The target was mitochondrial 3-hydroxyacyl-[acyl-carrier-protein] dehydratase from Arabidopsis thaliana.

Target sequence: SSVASKTLLKVGDVLRETRVFSSEDIKAYAEVSHDWNPLHFDPESARKAGFENRLVHGMLVSSMFPRIISAHFPGAVYVSQSLHFRSPVYIGDEILGLVQAIALRETKNKYIVKFSTKCFKNHNELVVIDGEATAILPNLDMLQKSPSE

Starting binder: SEEEERQRKLREAKSEFYRLVDEIDAVARELKRLEKEGDPANAKEIETLKAKIAELSAKIRATIAQIQALQ

Structure prediction before any mutation:
């Protein structure tokens, strides 16, 4: 059996994941979201808009934030999210998603937590997305990724 | 019915769209490979691949318009 961490979330704790987005990911996102904007599929449209190639959807990249939170806190309720898209993401870019607890309060057996949410590329030197999220957690038990998951 | 026909046309447009995106990805990969090699002997093939990308790009835009109209 796997060993689960019993670390409790505290202000300052950082959660992270890395991901590469593929052409298949973009297709799947368009199918679900109905976002067929040519910038994501047509290199000439992207180039005309000033980009070197077609873009991964910024909202798809941003989906890393609730994914990171829910992976560590099953049952988390995602309440709000602000986002600023600072740099383009291209297929093949290695993206670091980083989520840091910056405020936490308890009310009526729930935990309301504000997170700083950022994505980076180029070996964590270039900010791609920044923003904040608020989630309601049923408890502060921070689930760690297990080898048997 | 009109809804069944719309859905059939939508599936056909999406199928063509995905085929075109796969094709432009493959052509773009080959173009990048040849450009990285830097061999002057590949100049004509590079020109042909760029023309193919432009053709596929136009077709992709057309299929997107179809998908948006049917969806």

All structures and binding outcomes here were predicted from computer models of the interface, not measured.

## Design 1: Q71S

Q71S shortened the binder's last residue, which had hydrogen-bonded to target His34 and Trp36. In our computational screen, the replacement was predicted to leave binding about unchanged. Ser71 made no lasting contact, suggesting that those bonds were dispensable. The starting binder remained the template for further replacements.

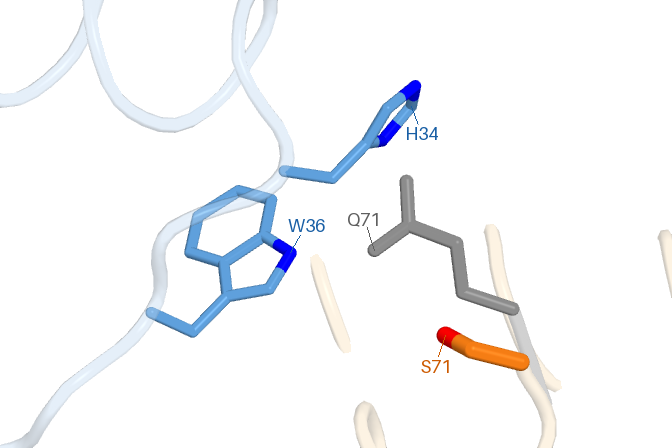
Q71S beside target His34 and Trp36, with the old side chain gray, the new one orange and target residues blue. These views use one predicted model apiece and draw its polar contacts as dashes; the description keeps to bonds found in a majority of the models.

## Design 2: A54F/S57R/I64V

On the binder's second helix, Ala54 had grazed target Glu44, Ser57 had hydrogen-bonded to target Asp42, and Ile64 had rested against target Trp36 and Pro38. The binder bearing A54F/S57R/I64V was predicted to stick far worse than the template, which was kept. No reliable bound arrangement emerged, so contacts could not explain the loss.

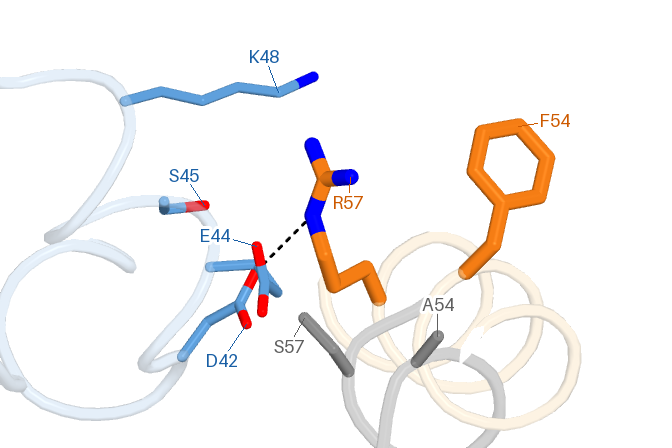
S57R and A54F with target Asp42, Glu44, Ser45 and Lys48.

## Design 3: I67W

Binder Ile67, late in the second helix, had leaned on target Trp36. With I67W, the binder ended up with better predicted binding and became the template. Trp67 met the same residue, perhaps offering it a broader nonpolar face. Shifts elsewhere may also have mattered: binder Ile53 reached target Pro43, and binder Ser57 bonded to the backbone of target Glu44.

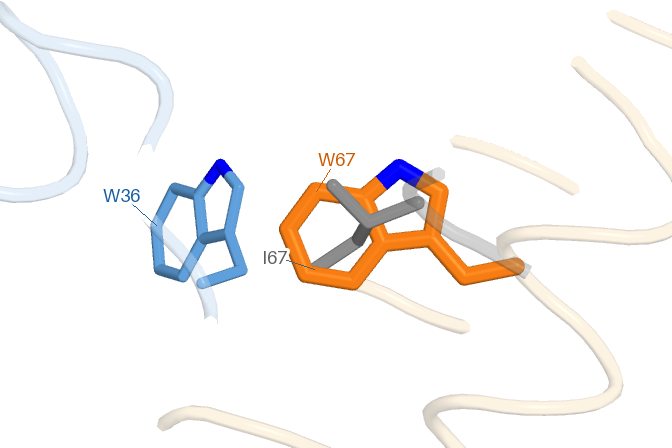
I67W with target Trp36.

## Design 4: Y18H/D22W/I53Y

Binder Tyr18 had lain against target Lys27 and Trp36 and hydrogen-bonded to Glu31. Binder Asp22 had formed a salt bridge with target Lys27, and binder Ile53 had touched target Pro43. Judged against the template, Y18H/D22W/I53Y conferred greatly diminished predicted binding and was dropped. The binder could not be placed with confidence, leaving the cause unresolved.

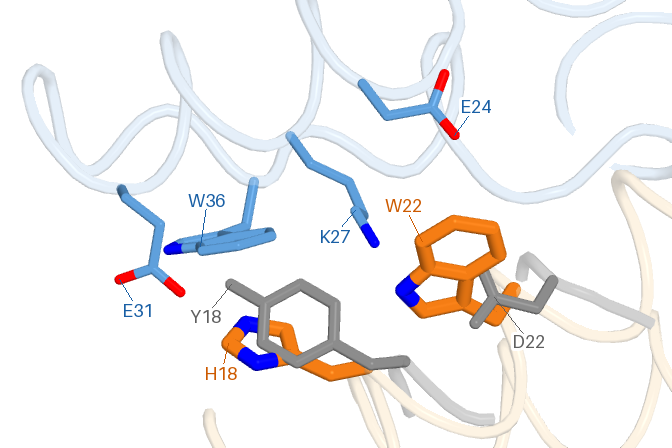
Y18H and D22W with target Glu24, Lys27, Glu31 and Trp36.

## Design 5: F17L/I24L/D25E

On the binder's first helix, Phe17 had contacted target Trp36 and Phe41, Ile24 had met target Pro43, and Asp25 had bonded to target Ser23 and Arg54. F17L/I24L/D25E was predicted to weaken binding, and the template stood. Leu24 and Glu25 preserved their predecessors' contacts, but Leu17 no longer reached Phe41. Lost aromatic packing was a plausible cause, though it was not isolated.

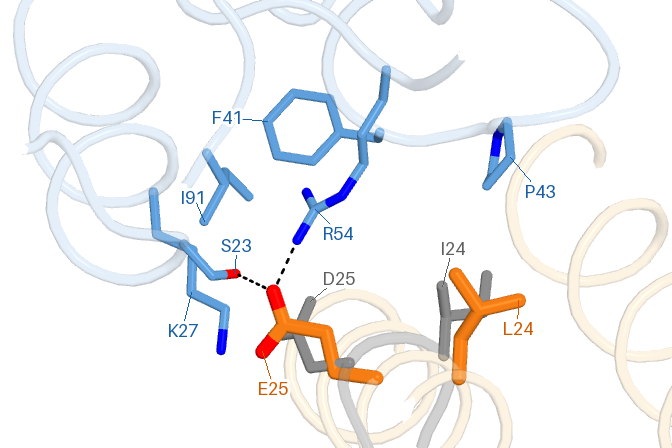
D25E and I24L with target Ser23, Phe41, Pro43 and Arg54.

## Design 6: V21I/W67I

Binder Val21 had sat against target Lys27 and Phe41, and binder Trp67 against target Trp36. The binder bearing V21I/W67I was expected to stick about as well as the template, which stayed. Both isoleucines retained those partners. Since Trp67 had helped on its own, the larger side chain at position 21 may have offset its removal.

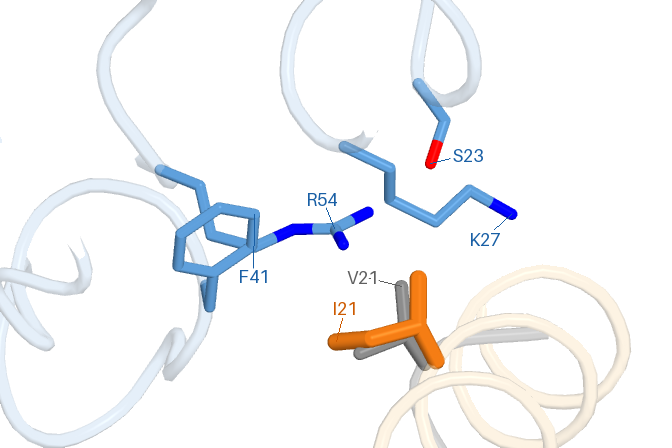
V21I with target Ser23, Lys27, Phe41 and Arg54.

## Design 7: D25W

Binder Asp25 had made a hydrogen bond to target Ser23 and a salt bridge to Arg54. With D25W, the binder ended up binding worse in the predictions, so Asp25 was retained. Trp25 lay against target Phe41, Pro43, Asn53 and Arg54 and bonded to the Phe41 backbone. This added surface apparently could not replace a carboxylate suited to both a hydroxyl and a positive charge.

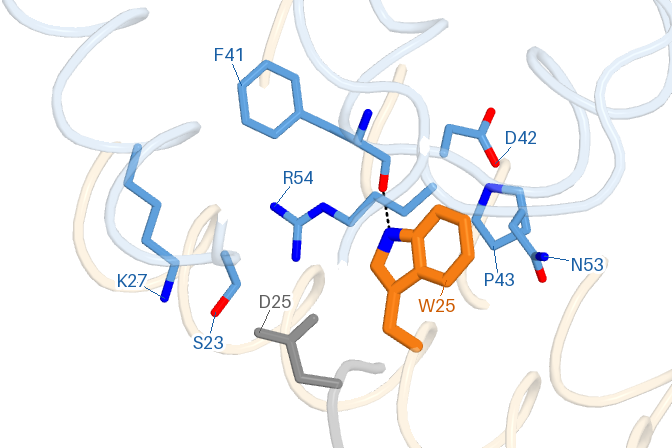
D25W with target Ser23, Phe41, Pro43, Asn53 and Arg54.

## Design 8: Y18F/K44P/W67I

Binder Tyr18 had engaged target Lys27, Glu31 and Trp36, binder Trp67 had touched Trp36, and binder Lys44 had no regular partner. Judged against the template, Y18F/K44P/W67I conferred essentially no change in computed binding and was not adopted. Phe18 traded the hydrogen bond to Glu31 for packing, Ile67 still met Trp36, and Pro44 stayed off the interface. The tyrosine hydroxyl therefore seemed unnecessary.

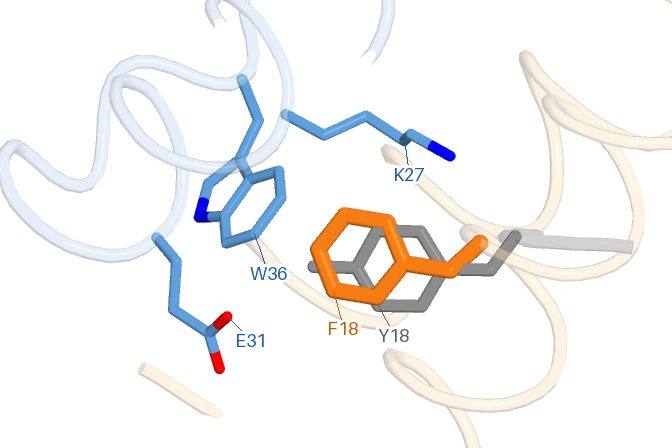
Y18F with target Lys27, Glu31 and Trp36.

## Design 9: Y18F/I24V/W67I

This design repeated the replacements at binder Tyr18 and Trp67, both neighbours of target Trp36, and trimmed binder Ile24, which had rested on target Pro43. In our computational screen, Y18F/I24V/W67I was predicted to strengthen binding, and it became the template. Val24 still met Pro43, while Phe18 and Ile67 packed as in Design 8. Either valine fitted better, or Pro44 had masked a benefit in that design; the contacts did not settle which.

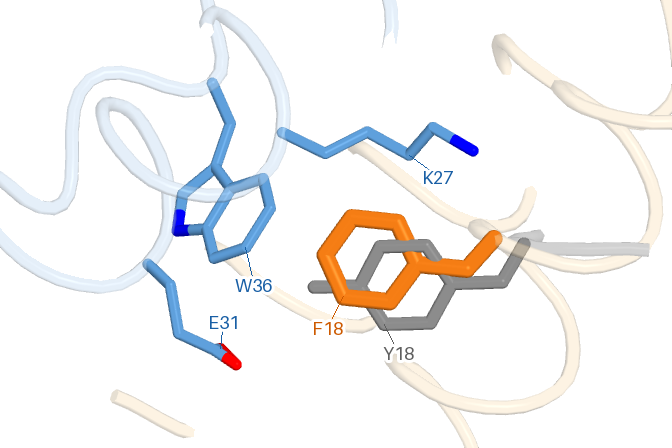
Y18F beside target Lys27, Glu31 and Trp36.

## Design 10: V21T

Binder Val21 had nestled against target Phe41. The binder bearing V21T was predicted to stick worse than the template and was set aside. Thr21 hydrogen-bonded to target Lys27 but left Phe41, and binder Asp25 lost its bond to target Ser23. Because threonine is close to valine in size, polarity at a hydrophobic contact was the likely problem.

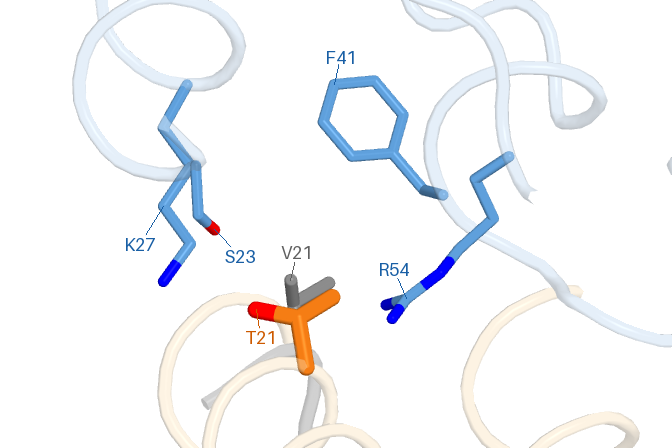
V21T with target Ser23, Lys27, Phe41 and Arg54.

## Design 11: R19K/A28E

Neither Arg19 nor Ala28, both on the binder's first helix, had consistently touched the target. With R19K/A28E, the binder ended up with stronger predicted binding and became the template. Lys19 remained unengaged, whereas Glu28 hydrogen-bonded to target Asn53 and formed a salt bridge with Arg54. Another acidic partner for that arginine probably explained the gain, although A28E was never tried alone.

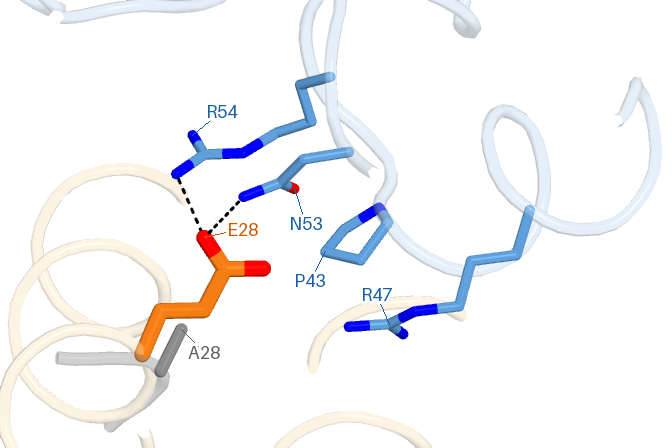
A28E with target Pro43, Arg47, Asn53 and Arg54.

## Design 12: F17V/I53Q/R61K

Binder Phe17 had touched target Trp36 and Phe41, binder Ile53 had met target Pro43, and binder Arg61 had formed salt bridges with target Asp42 and Glu44. Judged against the template, F17V/I53Q/R61K conferred diminished predicted binding and was dropped. Val17 kept both partners, while Gln53 lost Pro43. Lys61 preserved the bridges but came near the positive target Lys48. Reduced nonpolar surface, charge repulsion or both could have been responsible.

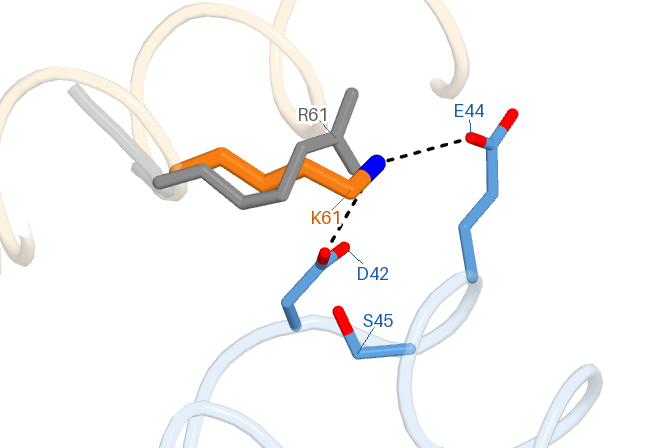
R61K with target Asp42, Glu44 and Ser45.

## Design 13: D22K/R61N

Binder Asp22 had paired with target Lys27 despite the nearby acidic Glu24, and binder Arg61 with target Asp42 and Glu44. D22K/R61N was predicted to weaken binding greatly, so the template stood. Lys22 only brushed Lys27, and Asn61 offered just a hydrogen bond to Asp42. Losing salt bridges on both helices was the likely cause, though their shares could not be separated.

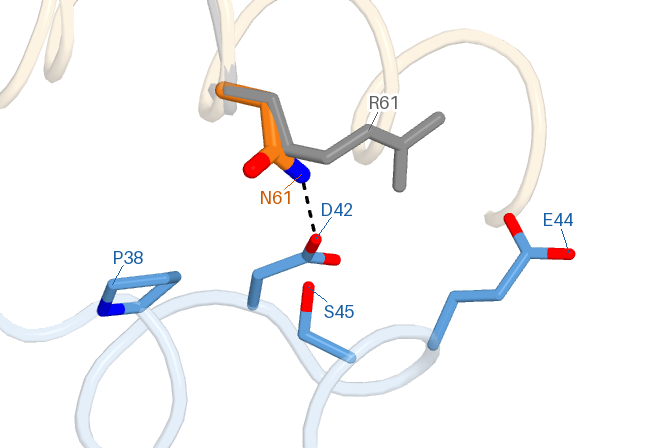
R61N with target Pro38, Asp42, Glu44 and Ser45.

## Design 14: F18Y/A54S/Q68K

Binder Phe18 had covered target Lys27, Glu31 and Trp36, while binder Ala54 and Gln68 had skimmed target Glu44 and Trp36, respectively. The binder bearing F18Y/A54S/Q68K was predicted to stick about as well as the template, which was kept. Tyr18 hydrogen-bonded to Glu31 and Ser54 to Glu44, while Lys68 found no stable partner. Such bonds may add little when they merely replace bonds to water.

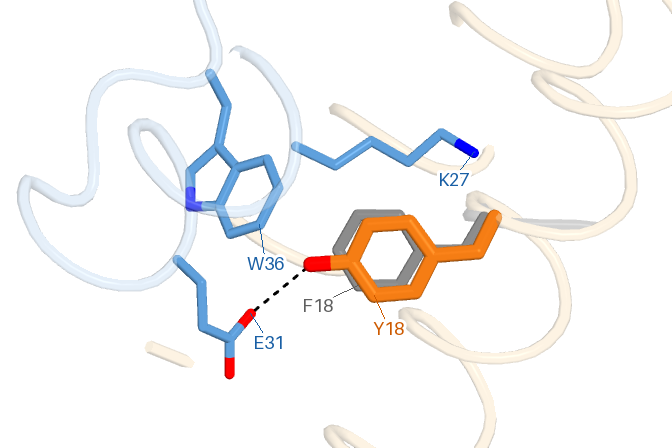
F18Y with target Lys27, Glu31 and Trp36.

## Design 15: F18Q/I64V

The ring of binder Phe18 had spanned target Lys27, Glu31 and Trp36, and binder Ile64 had touched target Pro38. With F18Q/I64V, the binder ended up with far worse predicted binding and was discarded. Gln18 engaged only Lys27, Val64 shifted to Trp36, and binder Val21 lost its packing. Removing the ring probably loosened this patch, but I64V, also present in Design 2, could have contributed.

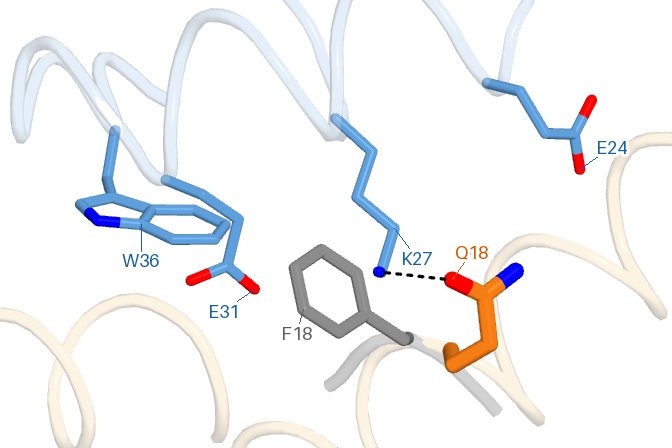
F18Q with target Glu24, Lys27, Glu31 and Trp36.

## What the predictions favored

Design 11 was the best overall, with far better predicted binding than the start and a confidently modelled interface. It carried Y18F/R19K/I24V/A28E, the earlier I67W having been reversed.

Final binder: SEEEERQRKLREAKSEFFKLVDEVDAVERELKRLEKEGDPANAKEIETLKAKIAELSAKIRATIAQIQALQ

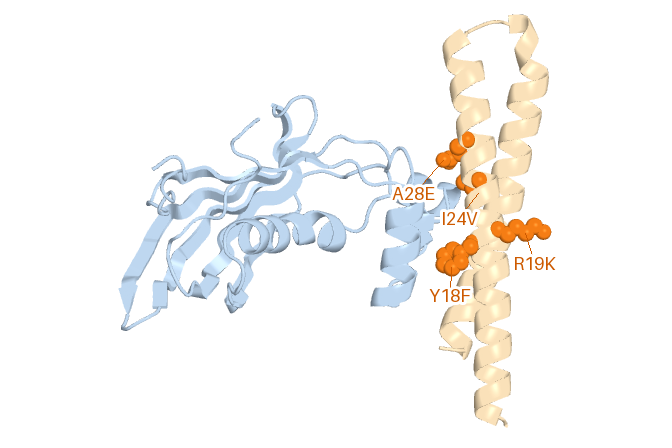
The final complex, with the target pale blue, the binder pale orange and the side chains of Y18F/R19K/I24V/A28E as orange spheres.

The predictions favored a nonpolar face over target Trp36, Pro38, Phe41 and Pro43. On the binder, this meant phenylalanine at 17, phenylalanine or tyrosine at 18, and branched hydrophobic residues at 21 and 24, supported by isoleucines at 53, 60 and 64. Position 67 accepted isoleucine or tryptophan.

Around that face, they favored complementary charges: binder Asp25 and Glu28 for target Arg54, binder Asp22 for target Lys27, and binder Arg61 for target Asp42 and Glu44. Hydrogen bonds from binder positions 18, 54 and 71 appeared optional.

The clearest replacements to avoid were polar threonine at 21 and bulky tryptophan at 25, each of which lowered predicted binding alone. Designs that removed the phenyl ring at 17 or 18, shortened Ile64, or gave up the salt bridges at 22 and 61 were also disfavored, although that evidence came only from combined replacements.